The target is a winged helix-turn-helix domain-containing protein from Pseudomonas.

Target sequence: MFGFSYADICLSALTRQVVCNARCVRLKPTGFNMLVFLMENAEQIVSRESLLFNVWGYSFDPGTKILEVQLNYLRKNLVTLQSSIVIQTIRGRGLRLYRSDVR

Starting nanobody, numbered sequentially along the chain: EVQLQESGGGLVQAGGSLRLSCAASGRTFSILAMGWFRQAPGKEREFVAEIFWRTGSTYYADSVKGRFTISRDNAKNTVYLQMNSLKPEDTAVYYCAAAGYHDDGALYWGQGTQVTVSS

The predicted pose of the binder on its target:
Amino acid sequence: MFGFSYADICLSALTRQVVCNARCVRLKPTGFNMLVFLMENAEQIVSRESLLFNVWGYSFDPGTKILEVQLNYLRKNLVTLQSSIVIQTIRGRGLRLYRSDVR
Amino acid sequence: EVQLQESGGGLVQAGGSLRLSCAASGRTFSILAMGWFRQAPGKEREFVAEIFWRTGSTYYADSVKGRFTISRDNAKNTVYLQMNSLKPEDTAVYYCAAAGYHDDGALYWGQGTQVTVSS
């Protein structure tokens, strides 16, 4: 498995490529950075505030849907890759990236 | 902005070794990953190796795997490329590159350092 990996996904930051088995996509920068941050914290709940700070550099909540837009973007790409990785919304807490053992 | 300065290039005989260094300065707290590309005359720039800054996870091009090792010193904001068992095919200008968390996706680049491997 190449580079930074978790479950069936491996990443290259310098090329922004995400590889799953024989499938590969090149993500847009913000989505890629969000995926990296979630993978660095795999299996842990990451708060909205932490995501805004670490992915966008915001120390405040802009009140927009920027996180939700990127989340939808990532979920669509994970489907395209046929990855076992799930990004789960934990109501009131944040997001958690983990490997699904059940399909 | 992040500024990158390479060093350690030079002339070496096949089978020899070189160690490249790349020091980052400026807005270094936002570095996601650093690494190396190379470009031989008449060829496109190609990926060589990268290291994720916080996890230390590494990735290598197939052509250098097993011969090159990338490492980092976070305190010095410096990445290293140890190049062993060098071949004439490794002759190229080696460029340091960095990706940031908050950037628009553009990489930061050094000016390059020449590596020449004679047969």
């Amino acid at each position: 498995m190449f580079g930074f990996s978790y479950a069936d996904i491996c990443l290259s930051a310098l090329t922004r490529q995400v590889v799953c088995n024989a499938r590969c996509v090149r993500l847009k920068p913000t989505g890629f950075n969000m995926l990296v941050f979630l993978m660095e914290n795999a299996e842990q709940i990451v708060s909205r505030e932490s995501l805004l700070f670490n992915v966008w550099g915001y120390s405040f909540d802009p009140g927009t849907k920027i996180l939700e837009v990127q989340l939808n973007y990532l979920r669509k790409n994970l489907v395209t890759l046929q990855s076992s990785i799930v990004i789960q919304t934990i109501r009131g807490r944040g997001l958690r990236l983990y490997r699904s053992d059940v399909r | 902005e992040v500024q990158l300065q390479e060093s350690g290039g030079g002339l070496v005989q096949a089978g020899g070794s070189l160690r490249l260094s790349c020091a980052a300065s400026g807005r270094t707290f936002s570095i996601l990953a650093m690494g190396w590309f190379r470009q031989a005359p008449g060829k496109e720039r190609e990926f060589v190796a990268e290291i994720f800054w916080r996890t230390g996870s590494t990735y290598y091009a197939d052509s250098v795997k097993g011969r090159f090792t990338i490492s980092r010193d976070n305190a010095k904001n410096t990445v290293y490329l140890q190049m062993n068992s060098l071949k004439p095919e490794d002759t190229a200008v080696y460029y340091c590159a960095a990706a940031g968390y908050h950037d628009d996706g553009a990489l930061y680049w050094g000016q390059g350092t020449q590596v020449t491997v004679s047969s």

All structures and binding outcomes here come from computation, not measurement.

## Mutant 1

The binder's CDR3 receives p.His102Gln and p.Ala106Gly. His102 lies against target Asn54, Trp56 and Gly57, hydrogen-bonding to the Gly57 backbone, while Ala106 has no steady contact. How does this compare with the starting design?

Result: Predicted affinity is essentially unchanged, and the starting design remains the running best. Gln102 loses the hydrogen bond and the Asn54 contact but still covers Trp56 and Gly57, so a ring seems unnecessary here.

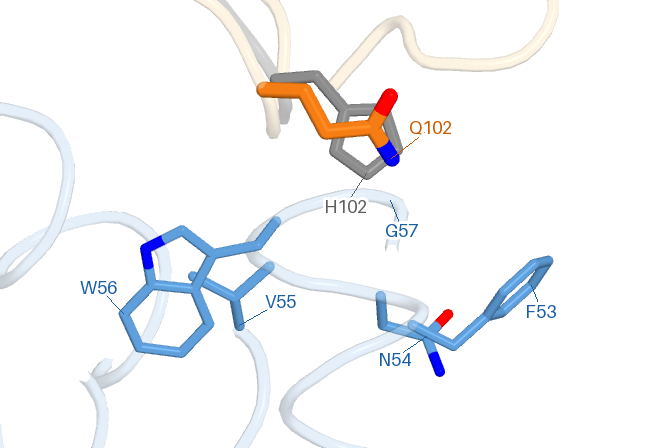
p.His102Gln beside target Phe53 to Gly57, with the old side chain gray, the new one orange and the target blue. These views use one predicted model apiece and draw its polar contacts as dashes; the text goes by what most predictions agree on, which may be fewer bonds.

## Mutant 2

The mutations are p.Ala33Thr, p.Glu50Leu and p.Asp104Asn. Binder Ala33 grazes target Ala13 and Leu14, and Asp104 grazes target Pro29. In CDR2, Glu50 hydrogen-bonds to target Ser12 and the backbone of Ala13 and Leu14. What happens to binding?

Result: Predicted affinity decreases sharply, with no reliable binding pose, and the mutations are dropped. Leucine's side chain cannot hydrogen-bond, making Glu50 the likeliest loss, though the other changes may contribute.

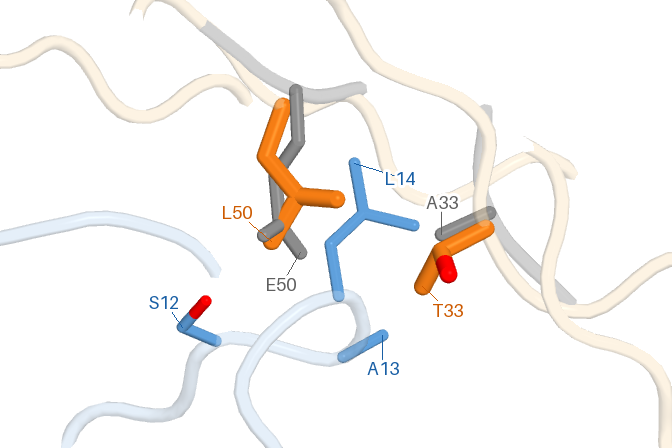
p.Glu50Leu and p.Ala33Thr, overlaid on the earlier pose, near target Ser12, Ala13 and Leu14.

## Mutant 3

Here p.Leu32Ile joins p.His102Gln and p.Ala106Gly. In CDR1, Leu32 touches target Ala13, Phe32 and Val36. Does the extra mutation matter?

Result: The trio is expected to enhance affinity and becomes the running best. Ile32 meets target Asn33 and Val36, Gln102 bonds to the target's Phe53 backbone, and binder Tyr101 reaches target Phe37. Only Ile32 separates this from mutant 1, so its branched shape may fit this helix better.

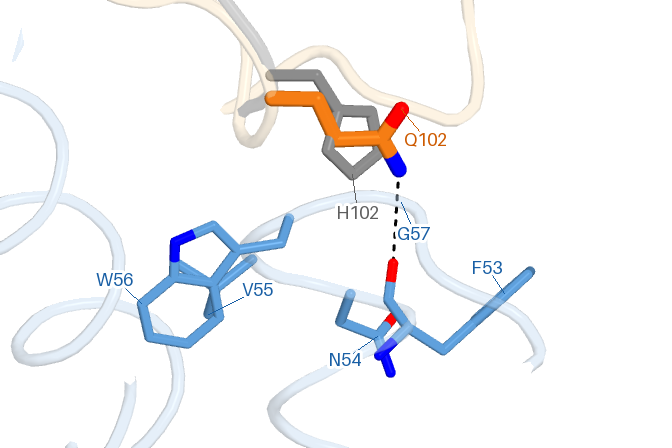
p.His102Gln beside target Phe53 to Gly57.

## Mutant 4

CDR3 takes p.Gln102Phe and p.Asp103Asn. Gln102 contacts target Phe53, Trp56 and Gly57, whereas Asp103 only brushes target Pro29 and Asn33. How does an aromatic ring fare?

Result: The mutant is level by the score and is not kept. Phe102 rests on target Val55, Trp56 and Gly57, perhaps offsetting the lost hydrogen bond with packing. Asn103 makes no steady contact.

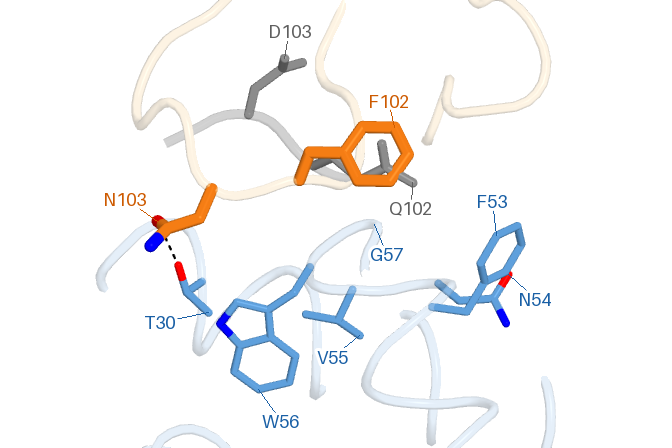
p.Gln102Phe and p.Asp103Asn with target Thr30 and Phe53 to Gly57.

## Mutant 5

This mutant combines p.Arg54His, p.Tyr59Met and p.Asp104Glu. Binder Arg54 forms a salt bridge with target Glu40, Tyr59 leans on target Phe2, and Asp104 grazes Pro29. Which way does affinity move?

Result: Predicted affinity holds steady, and the running best stands. His54 hardly reaches Glu40, while Met59 spreads across target Met1, Gly3 and Ser12. Either the salt bridge adds little or the new packing compensates.

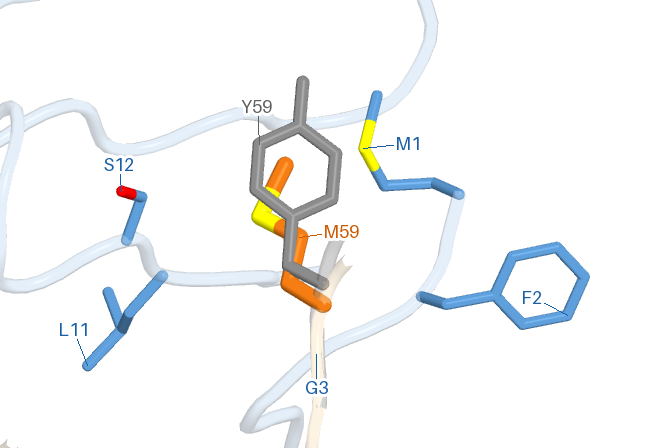
p.Tyr59Met with target Met1, Phe2, Gly3, Leu11 and Ser12.

## Mutant 6

Now p.Asp103Asn is paired with p.Gly105Glu. Both CDR3 residues skim target Pro29, with Asp103 also near Asn33 and Gly105 near Arg16. What does moving a negative charge do?

Result: Predicted affinity increases, giving a new running best. The Asn103 backbone hydrogen-bonds to target Asn33, while Glu105 only skims Pro29. The loop may sit better, although mutant 4 carried Asn103 without benefit, and neither mutation can be credited alone.

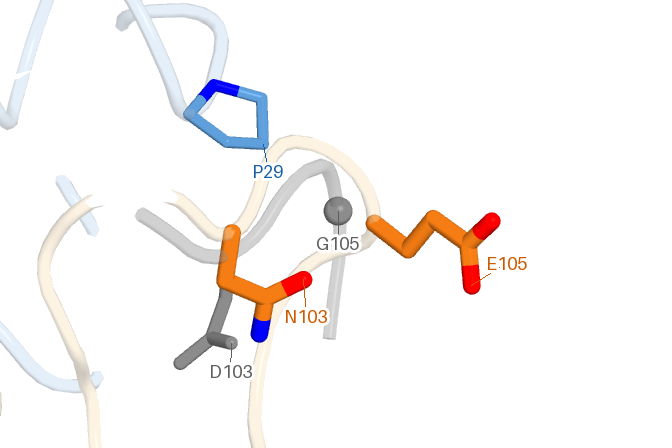
p.Asp103Asn and p.Gly105Glu near target Pro29.

## Mutant 7

CDR1 receives p.Ala33Asn and p.Met34Arg. Both original residues lightly touch target Leu14, and Ala33 also brushes Ala13. How do polar replacements behave here?

Result: They are expected to reduce affinity greatly and are discarded. No dependable pose emerges. Asparagine may crowd the target, or arginine may disturb the nanobody's core, where this methionine usually points.

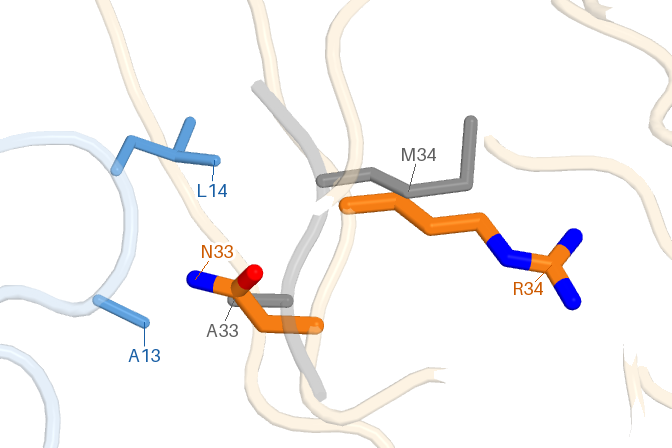
p.Ala33Asn and p.Met34Arg with target Ala13 and Leu14.

## Mutant 8

The changes are p.Gly35Arg, p.Phe52Leu and p.Ser57Thr. Binder Gly35 sits at the edge of target Leu14, Phe52 contacts target Phe4, Leu11 and Ala13, and Ser57 meets target Gly3. What follows from resizing all three?

Result: The mutant is far inferior by the score, lacks a convincing pose and is set aside. Arginine may find no room beside Leu14, and leucine may fill Phe52's place poorly.

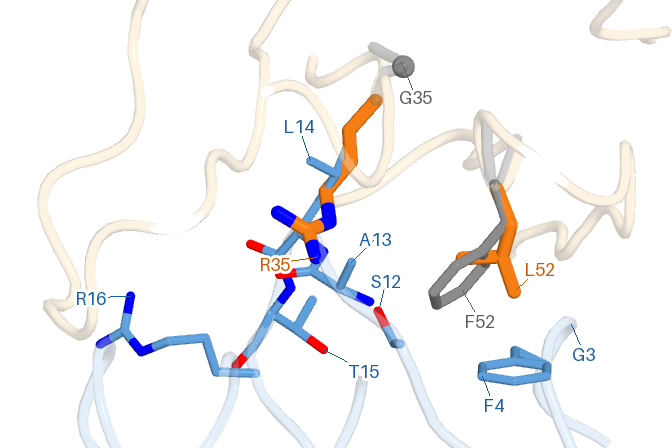
p.Phe52Leu and p.Gly35Arg, overlaid on the earlier pose, with target Gly3, Phe4 and Ser12 to Arg16.

## Mutant 9

In CDR2, p.Glu50Leu accompanies p.Arg54Lys. Glu50 bonds to target Ser12, Ala13 and Leu14, and Arg54 pairs with target Glu40. How does this combination perform?

Result: Predicted affinity decreases steeply, no trustworthy pose is found, and the running best stays. Lysine preserves the positive charge, so suspicion again falls on the loss of Glu50's hydrogen bonds.

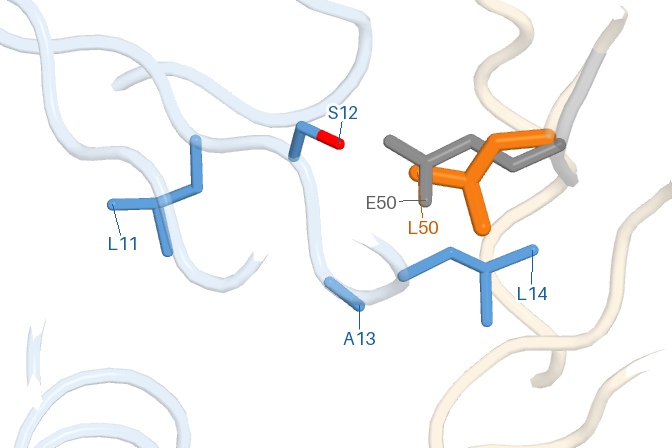
p.Glu50Leu, overlaid on the earlier pose, beside target Leu11 to Leu14.

## Mutant 10

This mutant carries p.Ile32Leu and p.Phe52Tyr. Binder Ile32 touches target Asn33, while Phe52 lies on target Phe4, Leu11 and Ala13. What do two conservative swaps do?

Result: They are expected to reduce affinity substantially and are not retained. Tyr52 hydrogen-bonds to the target backbone at Leu11 and Ala13, and Leu32 regains its original contacts, but CDR3 loses backbone bonds to target Val55 and Asn33. Burying a hydroxyl may be costly, and the reversal probably forfeits isoleucine's advantage.

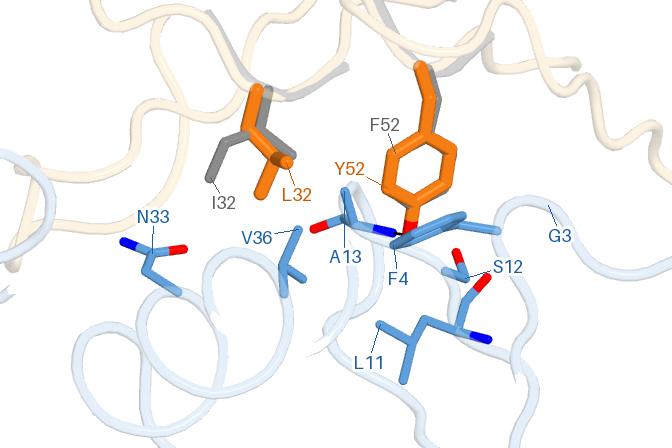
p.Phe52Tyr and p.Ile32Leu with target Phe4, Leu11, Ala13, Asn33 and Val36.

## Mutant 11

Next come p.Thr55Ser in CDR2 and p.Gly100Ala in CDR3. Thr55 touches target Phe4, and the Gly100 backbone bonds to target Asn33. Does removing one methyl group and adding another register?

Result: The pair is superior by the score and becomes the running best. Both contacts persist, binder Ile32 regains target Val36, and Tyr101 bonds to the target's Phe37 backbone. Alanine may stiffen the loop, though serine could share the credit.

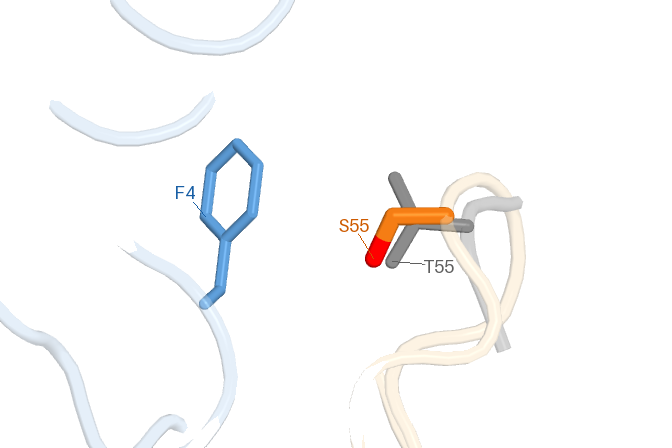
p.Thr55Ser beside target Phe4.

## Mutant 12

CDR2 takes p.Glu50Tyr, p.Phe52Leu and p.Arg54Glu. The original residues engage, respectively, target Ser12 to Leu14, the patch around Phe4, and Glu40. What is the combined effect?

Result: Predicted affinity decreases heavily, without a credible pose, so the mutant is dropped. Bulky tyrosine probably cannot reproduce Glu50's bonds, and Glu54 would face a like charge on the target.

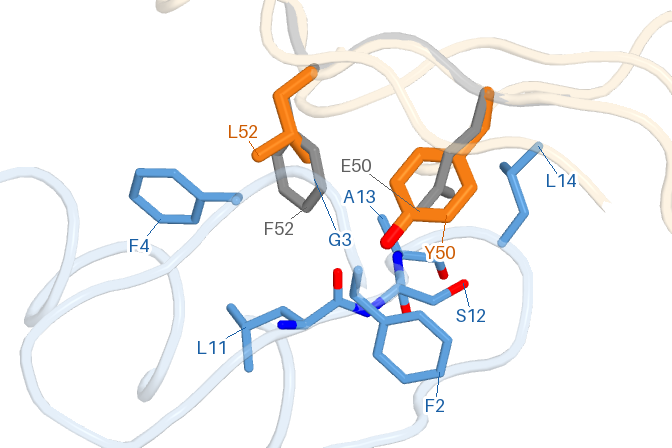
p.Glu50Tyr and p.Phe52Leu, overlaid on the earlier pose, with target Phe2 to Phe4 and Leu11 to Leu14.

## Mutant 13

The mutations are p.Ser30Leu, p.Phe52Met and p.Tyr59Leu. Binder Ser30 has no steady partner, Phe52 covers target Phe4, Leu11 and Ala13, and Tyr59 touches target Met1 and Phe2. How do aliphatic side chains compare?

Result: Together they are expected to enhance affinity, making a new running best. Met52 retains Phe4 and Leu11, Leu59 extends its contacts to Gly3 and Ser12, and Leu30 stays unengaged. Flexible nonpolar chains may mould better to the target's N-terminal region.

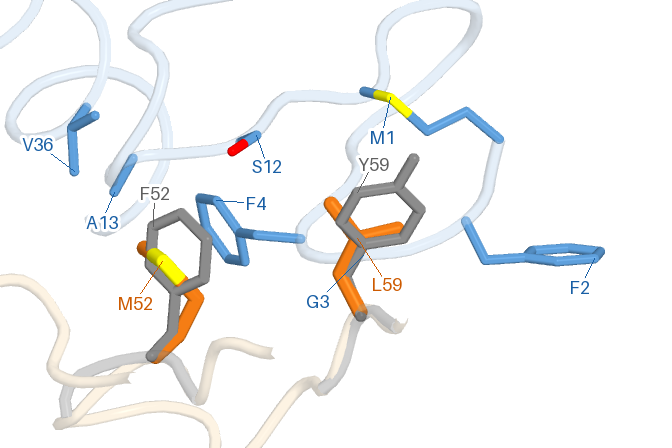
p.Phe52Met and p.Tyr59Leu with target Met1 to Phe4, Ser12 and Ala13.

## Mutant 14

Here p.Leu59Asn comes with p.Gln102Val and p.Asp104Trp. Binder Leu59 covers target Met1 to Gly3 and Ser12, Gln102 bonds to the target's Phe53 and Val55 backbone, and Asp104 grazes Pro29 and Thr30. Where does this lead?

Result: The mutant is markedly inferior by the score and is discarded. Asn59 trades packing for hydrogen bonds to the target's Gly3 and Leu11 backbone. Val102 loses the Phe53 bond, Trp104 meets target Trp56, and Asn103 releases target Asn33. The new contacts apparently fail to repay these losses.

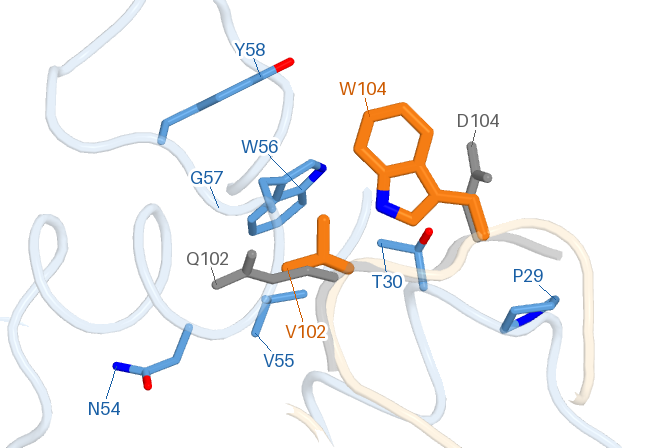
p.Gln102Val and p.Asp104Trp with target Pro29, Thr30 and Asn54 to Tyr58.

## Mutant 15

This mutant pairs p.Glu50Asn with p.Gly106Gln. Binder Glu50 bonds to target Ser12, Ala13 and Leu14, while Gly106 brushes target Arg16. What happens when position 50 stays polar?

Result: Predicted affinity decreases strongly, and the running best is unchanged. The binder adopts another pose, with Asn50 at target Phe2 and Gly3 and Gln106 unengaged. Shorter and uncharged, asparagine seems unable to replace glutamate.

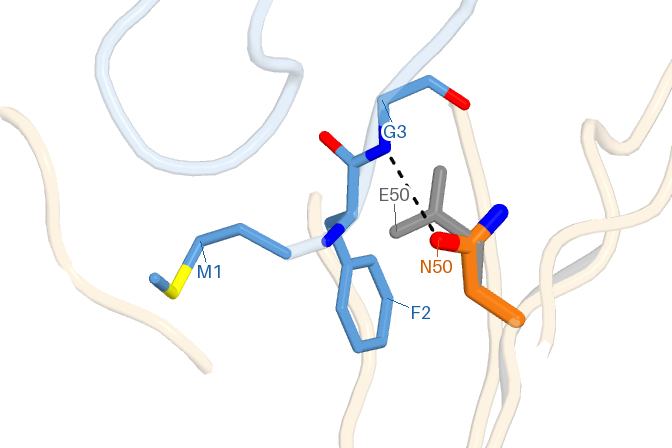
p.Glu50Asn, with the old binder overlaid on the new pose, near target Met1 to Gly3.

## Mutant 16

The binder receives p.Arg54His and p.Asn103Leu. Arg54 pairs with target Glu40, and Asn103 bonds through its backbone to target Asn33. How much do these side chains matter?

Result: Predicted affinity stays about the same, and the mutations are not adopted. Leu103 preserves the backbone bond, and Gly106 gains one to target Arg16. His54 again gives up the salt bridge, suggesting that it is dispensable.

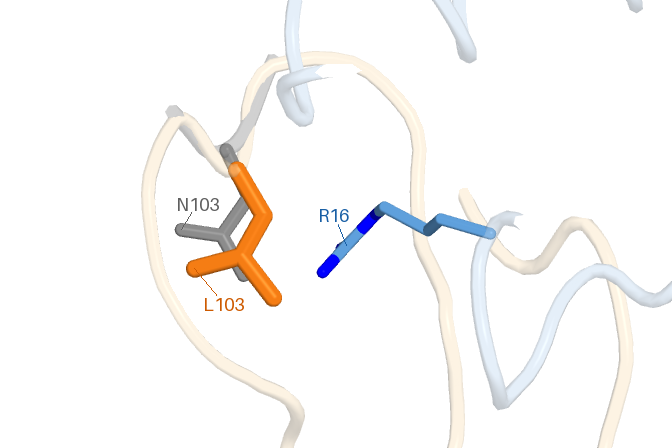
p.Asn103Leu with target Arg16.

## What the predictions favor

Mutant 13 is the overall best, with a confidently modelled interface and far higher predicted affinity than the start. It accumulates the mutations of mutants 3, 6, 11 and 13.

Final sequence: EVQLQESGGGLVQAGGSLRLSCAASGRTFLIIAMGWFRQAPGKEREFVAEIMWRSGSTLYADSVKGRFTISRDNAKNTVYLQMNSLKPEDTAVYYCAAAAYQNDEGLYWGQGTQVTVSS

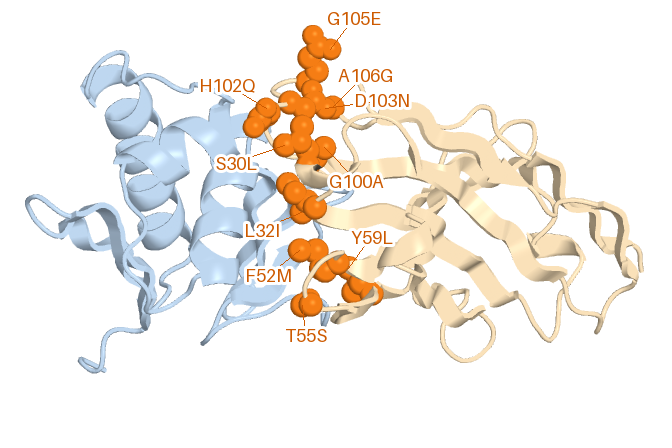
The final complex, with the target pale blue, the binder pale orange and the changed side chains as orange spheres.

The predictions favor glutamate at binder position 50, bonding to target Ser12 and the Ala13 and Leu14 backbone. Every mutant replacing it fares far worse, though each carries other changes. Nearby, binder Phe37, Phe47 and Leu107 surround target Leu14, and nonpolar Met52 and Leu59 cover Leu11 and the target's N-terminus.

Along the target's Asn33 helix, the predictions favor Ile32, with backbone bonds from binder positions 100 and 103 and Tyr101 reaching target Phe37 and Glu40. Gln102 suits the target's Phe53 to Gly57 stretch, although histidine and phenylalanine appear tolerated, as does histidine for Arg54.

They argue against larger residues at binder positions 33 to 35, and against combinations that put polar groups at 52 or 59, even when these form new hydrogen bonds.